Scientist: The target is holo-[acyl-carrier-protein] synthase from bacteria, with this sequence: MIGIDIVNNKRIERAINKYKSKFLEKIYTKSEIEYCLSKKSYIECLSARFAAKEACIKAIYQHCFIKLKMKQIEIIGKKDEGVTVKIYSKDLDLSSLEIMVSISHEKDCSVAIALITKNN
The binder is a nanobody, numbered straight along the chain, and it starts as: EVQLVESGGGLVQTGGSLRLSCTASGSLLGFLVIGWYRQVPGTQYELVAGIYPFDYIHYEDSVKGRFTISRDNAKNTLYLQMNSLKPEDTGMYYCAGLDKETDRYSWGQGTQVTVSS

The predicted pose of the binder on its target:
């Protein structure tokens, strides 16, 4: 199952500027916030994670008909070095599955693809 | 390189208060993240409180509700108001920030806080 999402970086920036902590804490884990906000490119970092979370939500819903919230999906690592995904859910058993995410971004937008595959 | 100098540490009884100050040799706005770290002898440094972009503020769980971080950009000074102090708050407190120009952390020399029973 595949999910894809594209995000306008400036729309994320506007949401963060308007709602500050409320937006951040609704969408991102504490670790994601502290990681991204400690980087000069923090808008791109947050936007890429937003796109990745949305892609994962779409792929997981298509696979098992469970709609996760954004904060239940944690994106770990860097675009350049690969990312891993951690899922926080009592209702979803992922032990037989692998979730792979790839992220790309430029100044104006961030894009992510999520792929769910079966472990052997 | 912007230098950071802490002051305001000392000996205080349990339940007391202290206010730490950290004065920068340049603008505090030159830091992407700036905050207070502490080290109890024999342990690693831990972030006590930090100010991130968009005024996102982090507090370590054990100090939440008792400590308040703030800054005065006109005076280039970062503060830590420490209330309801406990013996476990004893340690060396450091001011540190991620410098936007160098991409490196700048650290102060530290100020000792000792909380007696």
């Amino acid at each position: 199952m595949i999910g894809i999402d594209i995000v306008n970086n400036k729309r994320i920036e506007r949401a963060i500027n308007k709602y500050k902590s409320k937006f951040l804490e609704k969408i991102y884990t504490k670790s994601e916030i502290e990681y991204c906000l400690s980087k000069k490119s923090y808008i791109e970092c947050l936007s890429a994670r937003f796109a990745a979370k949305e892609a994962c939500i779409k792929a997981i819903y298509q696979h098992c008909f469970i709609k996760l919230k954004m904060k239940q999906i944690e994106i770990i690592g860097k675009k350049d070095e690969g990312v891993t995904v951690k899922i926080y859910s009592k209702d979803l058993d992922l032990s037989s599955l692998e979730i792979m995410v790839s992220i790309s971004h430029e100044k104006d937008c961030s894009v992510a693809i999520a792929l769910i595959t079966k472990n052997n | 390189e912007v230098q950071l100098v802490e002051s305001g540490g000392g000996l205080v009884q349990t339940g007391g208060s202290l206010r730490l100050s950290c004065t920068a040799s340049g603008s505090l706005l030159g830091f992407l993240v700036i905050g207070w770290y502490r080290q109890v002898p024999g342990t690693q440094y831990e972030l006590v409180a930090g100010i991130y972009p968009f005024d996102y503020i982090h507090y370590e769980d054990s100090v939440k509700g008792r400590f308040t971080i703030s800054r005065d950009n006109a005076k280039n000074t970062l503060y830590l108001q420490m209330n309801s102090l406990k013996p476990e708050d004893t340690g060396m407190y450091y001011c540190a920030g991620l410098d936007k120009e160098t991409d490196r952390y700048s650290w102060g020399q530290g100020t000792q806080v000792t909380v007696s029973s």
Structures and outcomes here are computed, not measured: each effect comes from comparing the interface scores that a structure prediction model gives to two designs. The first round makes two changes to the starting design, V33→Y + F54→W. How does it fare?

Colleague: It underperforms the starting design in silico, and by a wide margin, so the starting design stays the current lead. V33, in the first binding loop (CDR1), rests against the target's S38. F54, in the second loop (CDR2), sits among the target's I16, L37 and Y42. Both replacements are larger, and a likely reason is that one or both are too bulky for the space. The model can't place this variant with confidence, so its new contacts can't be read, and the pair can't be split into separate effects.

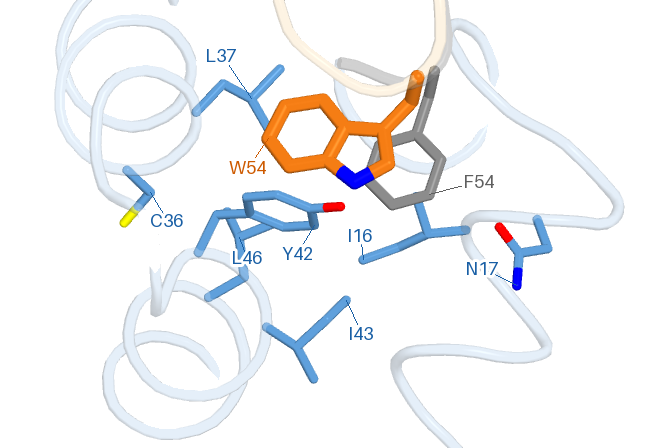
Close-up of F54→W laid onto the earlier design's pose, with the old side chain gray, the new one orange and target residues including I16, L37 and Y42 blue. Dashes in these pictures mark polar contacts in a single prediction; the discussion ignores those that don't recur across predictions.

Scientist: Next is Y52→F + D103→N, on the same lead. One removes a hydroxyl, the other a charge.

Colleague: Predicted binding is far weaker, and the lead is unchanged. In the lead, Y52 in CDR2 lies against the target's E34 and L37, while D103 in the third loop (CDR3) forms a salt bridge with the target's K40. Asparagine has no charge, so it can't keep that salt bridge, which probably contributes to the drop. Phenylalanine keeps the ring but loses the polar end, and this round can't say how much that matters.

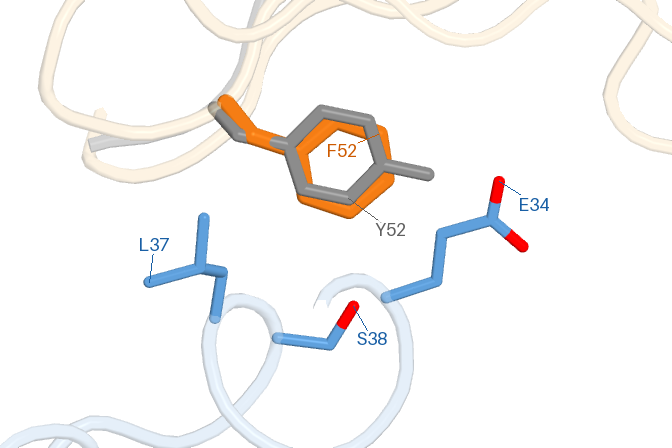
Close-up of Y52→F, with the target's E34, L37 and S38.

Scientist: What about Y56→M + L98→N?

Colleague: This variant is far inferior by the score, so it is dropped. Y56, also in CDR2, touches the target's E25, I33 and L37, a mix of one acidic and two greasy residues. Methionine is still greasy but has neither ring nor hydroxyl, and that loss may be part of the problem. L98, in CDR3, only grazes the target's S38 in the lead, so less contact is at stake there. The predicted pose is too uncertain to show where either new side chain goes.

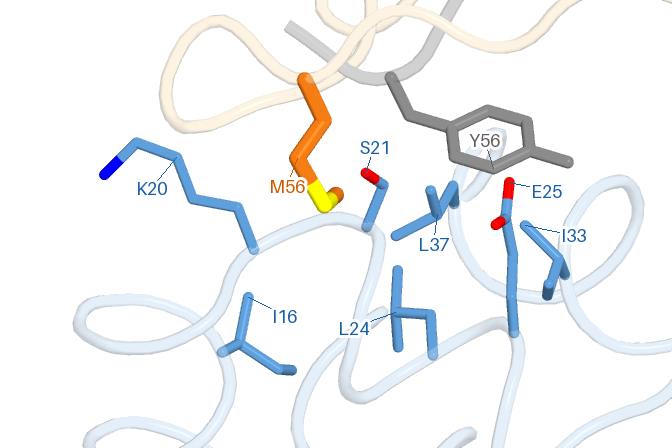
Close-up of Y56→M, with target residues including E25, I33 and L37.

Scientist: Then Y52→V + D103→Y. The acid at 103 becomes an aromatic residue this time.

Colleague: The model rates it much less likely to bind than the current lead, which stays in place. Valine is far smaller than tyrosine, so it probably can't cover both E34 and L37 on the target. At 103, tyrosine can't form the salt bridge that aspartate makes with the target's K40. Either loss could weaken the predicted interface, and the two arrive together.

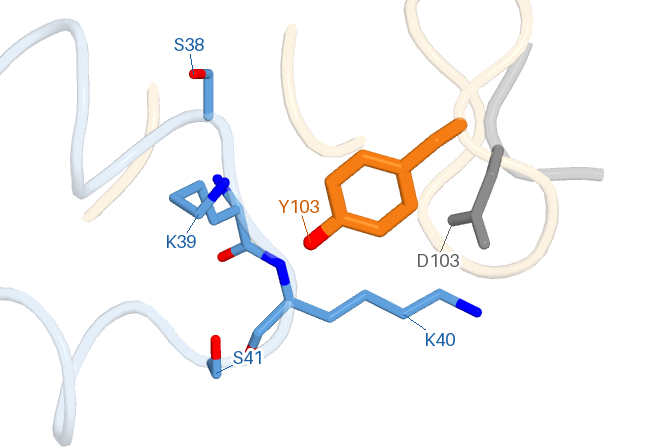
Close-up of D103→Y laid onto the earlier design's pose, with the target's S38, K39, K40 and S41.

Scientist: V33→I + F54→Y looks gentler: one greasy residue for another, and one aromatic for another.

Colleague: It is predicted to be deleterious all the same, though the drop is plain rather than large. The lead is kept. The first change adds a little bulk near the target's S38. The second puts a hydroxyl on a ring that sits among I16, L37 and Y42, and that polar group may be unwelcome beside the two greasy residues. No reliable pose comes with the variant to confirm it.

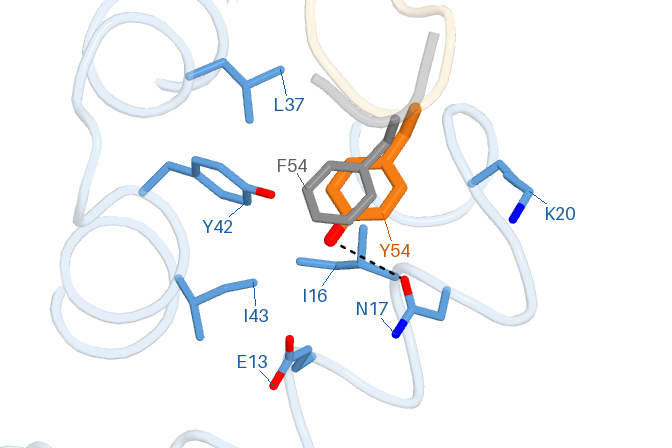
Close-up of F54→Y, with target residues including I16, L37 and Y42.

Scientist: Now L32→D + F54→L. What happens when CDR1 gains a negative charge?

Colleague: The pair underperforms the lead in silico by a large margin and isn't carried forward. L32 packs against the target's S38, K39 and Y42. An acid near K39 sounds attractive on charge alone, but the score gives no sign of a benefit. At 54, leucine is greasy but has no aromatic ring, so it probably fills the site among I16, L37 and Y42 less well. Which change does more harm remains open.

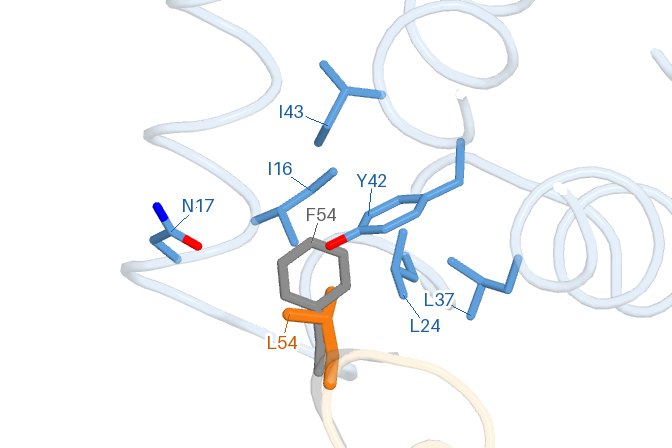
Close-up of F54→L, with target residues including I16, L37 and Y42.

Scientist: L32→Q + P53→Y puts a neutral polar residue in CDR1 and a large aromatic one in CDR2.

Colleague: Predicted binding is much weaker, and the lead stands. Glutamine gives up the greasy character that L32 brings to S38, K39 and Y42. P53 is a compact residue touching the target's L37 and Y42, and tyrosine is much bigger, so crowding is a plausible cause. The model doesn't settle on a clear arrangement for the pair, so that remains a guess.

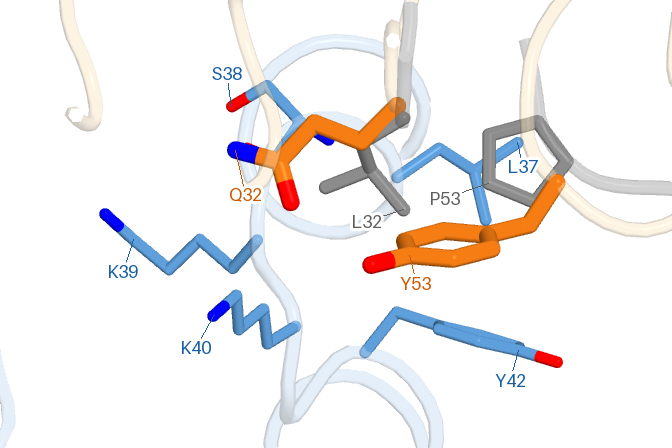
Close-up of L32→Q + P53→Y, with target residues including L37, S38, K39 and Y42.

Scientist: And L32→I + Y56→H? The first is about as conservative as a change can be.

Colleague: The pair is far inferior by the score, so the lead doesn't move. Isoleucine has the same size and greasiness as leucine, differing only in shape. Histidine keeps a ring at 56 but is smaller and more polar than tyrosine, which may suit the target's I33 and L37 less well. That makes the second change a reasonable suspect, but no round isolates it.

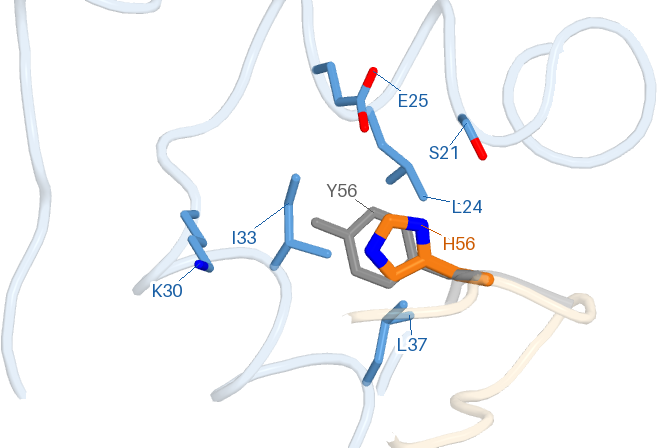
Close-up of Y56→H laid onto the earlier design's pose, with target residues including E25, I33 and L37.

Scientist: L32→Y + Y59→F pairs a contact position with one that has no steady contact at all.

Colleague: It is less likely to bind than the lead, by the model, with a plain drop rather than a large one. The lead is retained. Tyrosine brings a bulky ring to the place where L32 meets the target's S38, K39 and Y42, and it may not fit there. Y59 has no steady target contact in the lead, so the contacts give no direct reason for its change to matter.

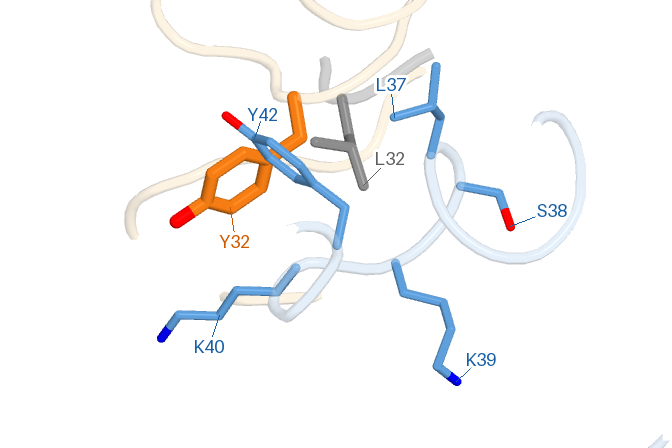
Close-up of L32→Y, with target residues including S38, K39 and Y42.

Scientist: Y52→K + F54→L brings a positive charge close to the target's E34. Does that help?

Colleague: Not in this pair: it is predicted to be strongly deleterious, and the lead remains. Lysine could in principle attract E34, but it lacks the ring that Y52 lays against E34 and L37. F54→L also removes a ring, from the cluster with I16, L37 and Y42. Losing two aromatic side chains at once is a likely cause of the fall.

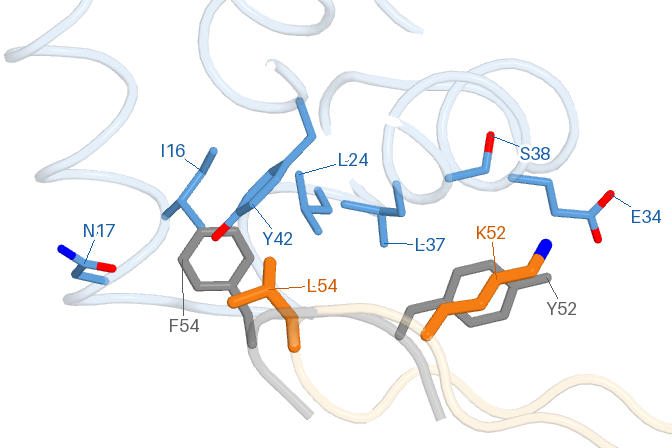
Close-up of F54→L + Y52→K, with target residues including I16, E34, L37 and Y42.

Scientist: Y52→R + Y56→G, then. Arginine is longer and can hydrogen-bond in more ways, while glycine has no side chain at all.

Colleague: The variant underperforms by a wide margin in silico, leaving the lead as it was. With glycine at 56, nothing is left to make the side-chain contacts that Y56 has with the target's E25, I33 and L37, which probably costs a good deal. Arginine at 52 doesn't make up for it in the prediction, and its own effect stays hidden.

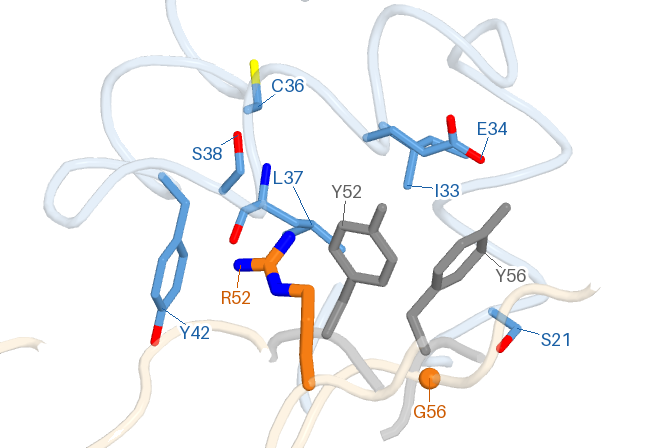
Close-up of Y52→R + Y56→G laid onto the earlier design's pose, with target residues including I33, E34 and L37.

Scientist: What if 52 stays aromatic but grows, as in Y52→W + D103→S?

Colleague: Predicted binding is far weaker than the lead's, so nothing changes. Tryptophan is larger than tyrosine and has no hydroxyl, and it may not fit as well against E34 and L37. Serine is short and uncharged, so the salt bridge from D103 to the target's K40 is lost as well. The two effects can't be told apart.

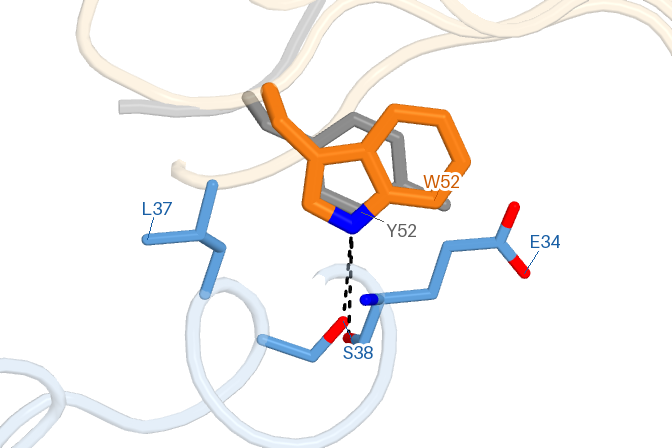
Close-up of Y52→W, with the target's E34, L37 and S38.

Scientist: Y52→K + P53→A alters two neighbours in CDR2.

Colleague: By the score it is far inferior, and the current lead holds. P53→A trims a small side chain that touches the target's L37 and Y42, and it also removes proline's stiffening of the backbone, which could loosen the loop. Lysine at 52 again swaps a ring for a flexible charged chain. No confident placement emerges to show which matters more.

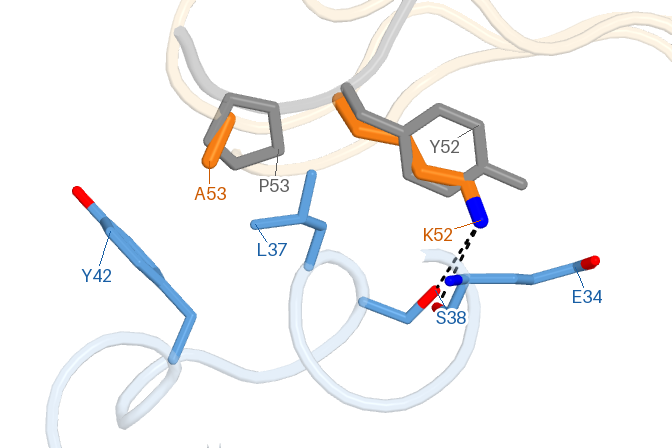
Close-up of Y52→K + P53→A, with the target's E34, L37, S38 and Y42.

Scientist: L32→Y + P53→F makes both positions aromatic.

Colleague: The model finds this pair much less likely to bind, and the lead is kept. Both positions lie close to the target's Y42, with L32 also meeting S38 and K39, and P53 also meeting L37. Two large rings arriving together may simply be too much bulk for this area.

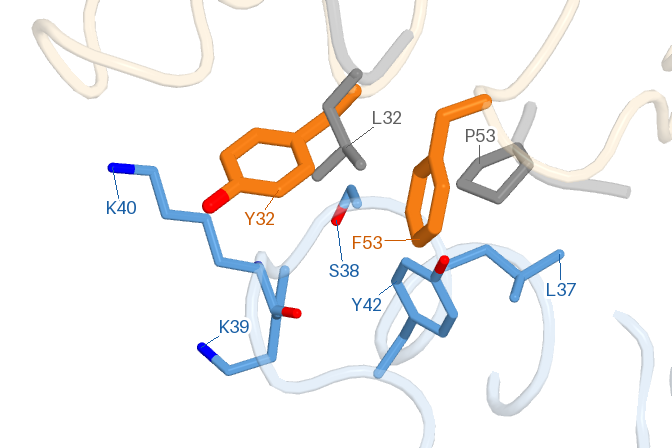
Close-up of L32→Y + P53→F laid onto the earlier design's pose, with target residues including L37, S38, K39 and Y42.

Scientist: Y52→T + K100→R keeps a hydroxyl at 52 and a positive charge in CDR3.

Colleague: It is predicted to be strongly deleterious, so it goes no further. Threonine keeps a hydroxyl but is too small to replace the ring against E34 and L37, which is the likelier weak point. K100 reaches the target's K40 through a backbone hydrogen bond, so its side chain isn't what makes that contact.

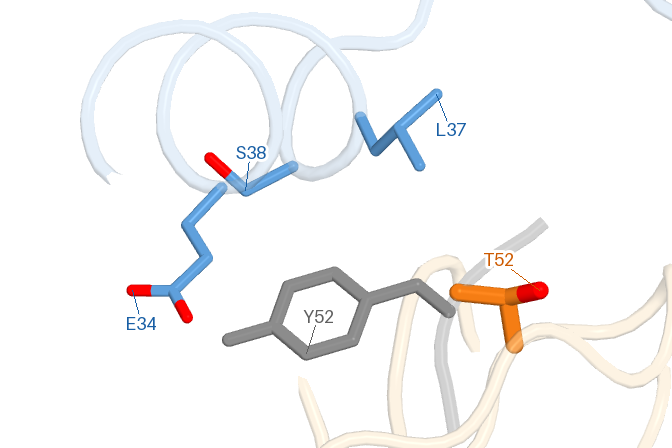
Close-up of Y52→T laid onto the earlier design's pose, with the target's E34, L37 and S38.

Scientist: L32→M + Y56→V stays greasy at both positions.

Colleague: Even so, the variant underperforms the lead heavily in silico and is set aside. Methionine is close to leucine in character. Valine is much smaller than tyrosine and has no ring, so it probably leaves the target's E25, I33 and L37 poorly covered. Greasiness alone doesn't appear to be enough here, though the two changes come as a pair.

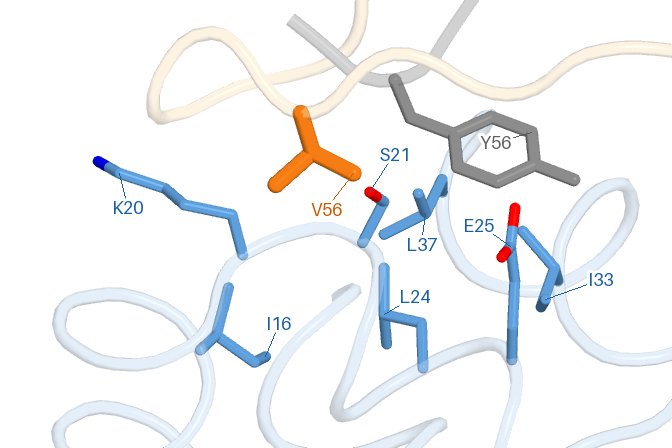
Close-up of Y56→V, with target residues including E25, I33 and L37.

Scientist: L32→R + D99→S. Isn't a positive charge risky so close to the target's K39 and K40?

Colleague: One might expect so, yet the pair is far superior by the score and becomes the current lead. R32 packs on S38, K39 and K40, and its side chain hydrogen-bonds to the backbone of S38. It gives up L32's contact with Y42. That new hydrogen bond may be part of the gain.

Elsewhere, F54 picks up the target's K20, while V33 loses S38, Y56 loses L37 and K100 loses its backbone hydrogen bond to K40. Residue 99 has no steady target contact before or after, so the contacts don't show what D99→S contributes.

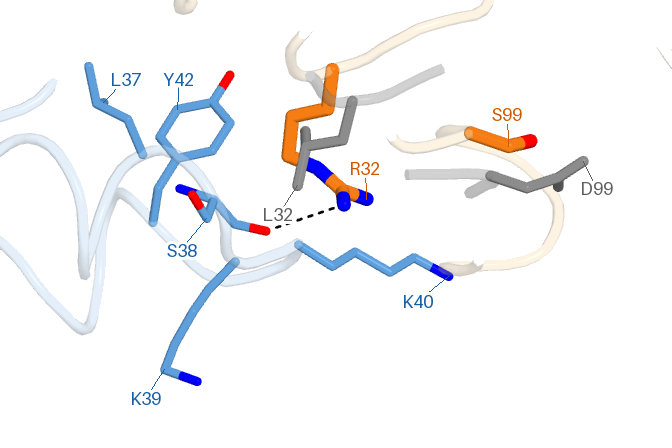
Close-up of L32→R + D99→S, with the target's L37, S38, K39, K40 and Y42.

Scientist: On this new lead, Y52→R + Y56→R puts two arginines in CDR2, near the target's E34 and E25.

Colleague: Predicted binding falls a long way, and the lead with R32 and S99 stays. Both arginines have an acid nearby, but the change removes two aromatic rings, one against E34 and L37, the other against E25 and I33. Charge attraction apparently doesn't compensate for that. The model offers no dependable pose, so whether either arginine reaches its acid is unknown.

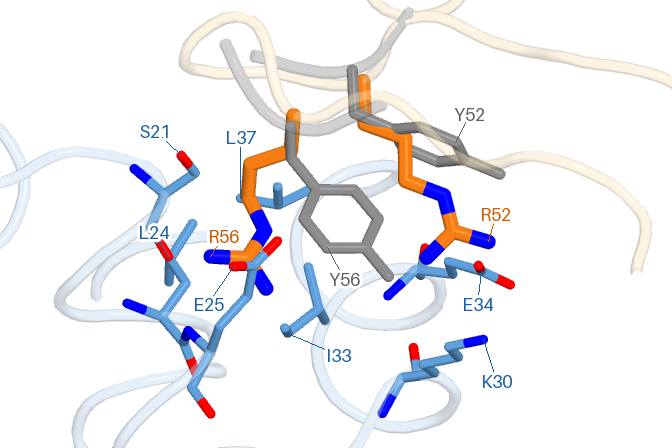
Close-up of Y52→R + Y56→R laid onto the earlier design's pose, with target residues including E25, I33, E34 and L37.

Scientist: And P53→L + D103→E, on the same lead?

Colleague: This one outperforms the lead in silico, by a plain margin, and takes its place. In the previous lead P53 touches the target's L37; L53 packs on Y42 instead. Leucine offers a larger greasy surface than proline, which may help. At 103 the negative charge is kept, and both the old aspartate and the new glutamate make only marginal contact with K40. The contacts therefore say little about that change, and the credit can't be divided.

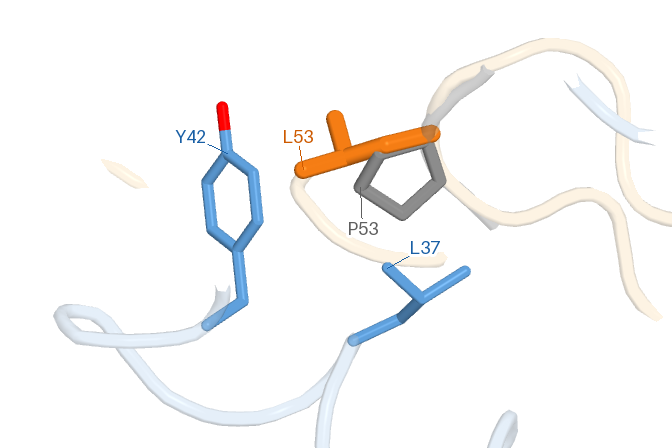
Close-up of P53→L, with the target's L37 and Y42.

Scientist: So which design is best overall?

Colleague: The one from that round, carrying L32→R, P53→L, D99→S and D103→E. It is far superior to the starting design by the score, and the model is moderately confident in its interface. Its sequence is: EVQLVESGGGLVQTGGSLRLSCTASGSLLGFRVIGWYRQVPGTQYELVAGIYLFDYIHYEDSVKGRFTISRDNAKNTLYLQMNSLKPEDTGMYYCAGLSKETERYSWGQGTQVTVSS

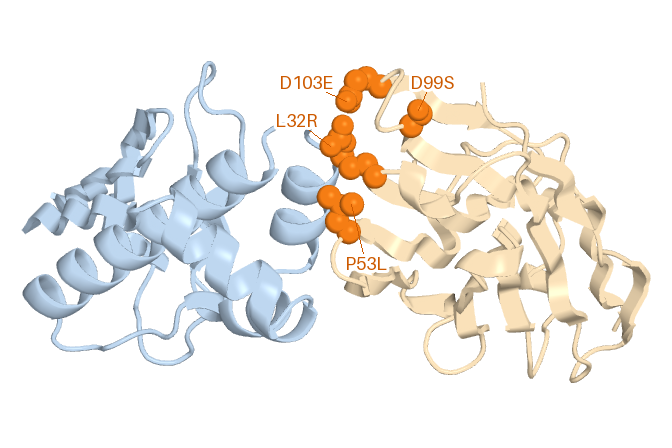
The whole final complex, with the target pale blue, the binder pale orange and the side chains that differ from the start shown as orange spheres.

Scientist: What does this target want from a binder, then?

Colleague: The predictions favor a CDR2 built around aromatic residues. F54 sits at the centre, among the target's I16, K20, L24, L37 and Y42, and tryptophan, tyrosine and leucine there all appear in losing pairs. Y52 covers E34 and L37, and Y56 covers E25 and I33. Every replacement tried at those two loses, whether smaller, greasy or positively charged, though always alongside another change. Keeping all three is the safer choice.

Position 53 seems to favor a mid-sized greasy residue: leucine is in a winning pair, while alanine, phenylalanine and tyrosine are in losing ones. At 32, arginine is the only replacement found in a winning pair, and it meets S38, K39 and K40. Acidic, neutral polar, greasy and aromatic replacements there all sit in losing pairs.

At 103, an acid looks worth keeping, since asparagine, serine and tyrosine all come with losses, but its contact with K40 is slight in the final model. H58, which hydrogen-bonds to E34, and D61, which forms a salt bridge with K30, are never varied, so leaving them alone is simply cautious.

The main things to avoid are stripping rings from CDR2 and counting on a positive charge near E34 or E25 to replace them. As nearly every lesson rests on paired changes, single changes would be the way to test them.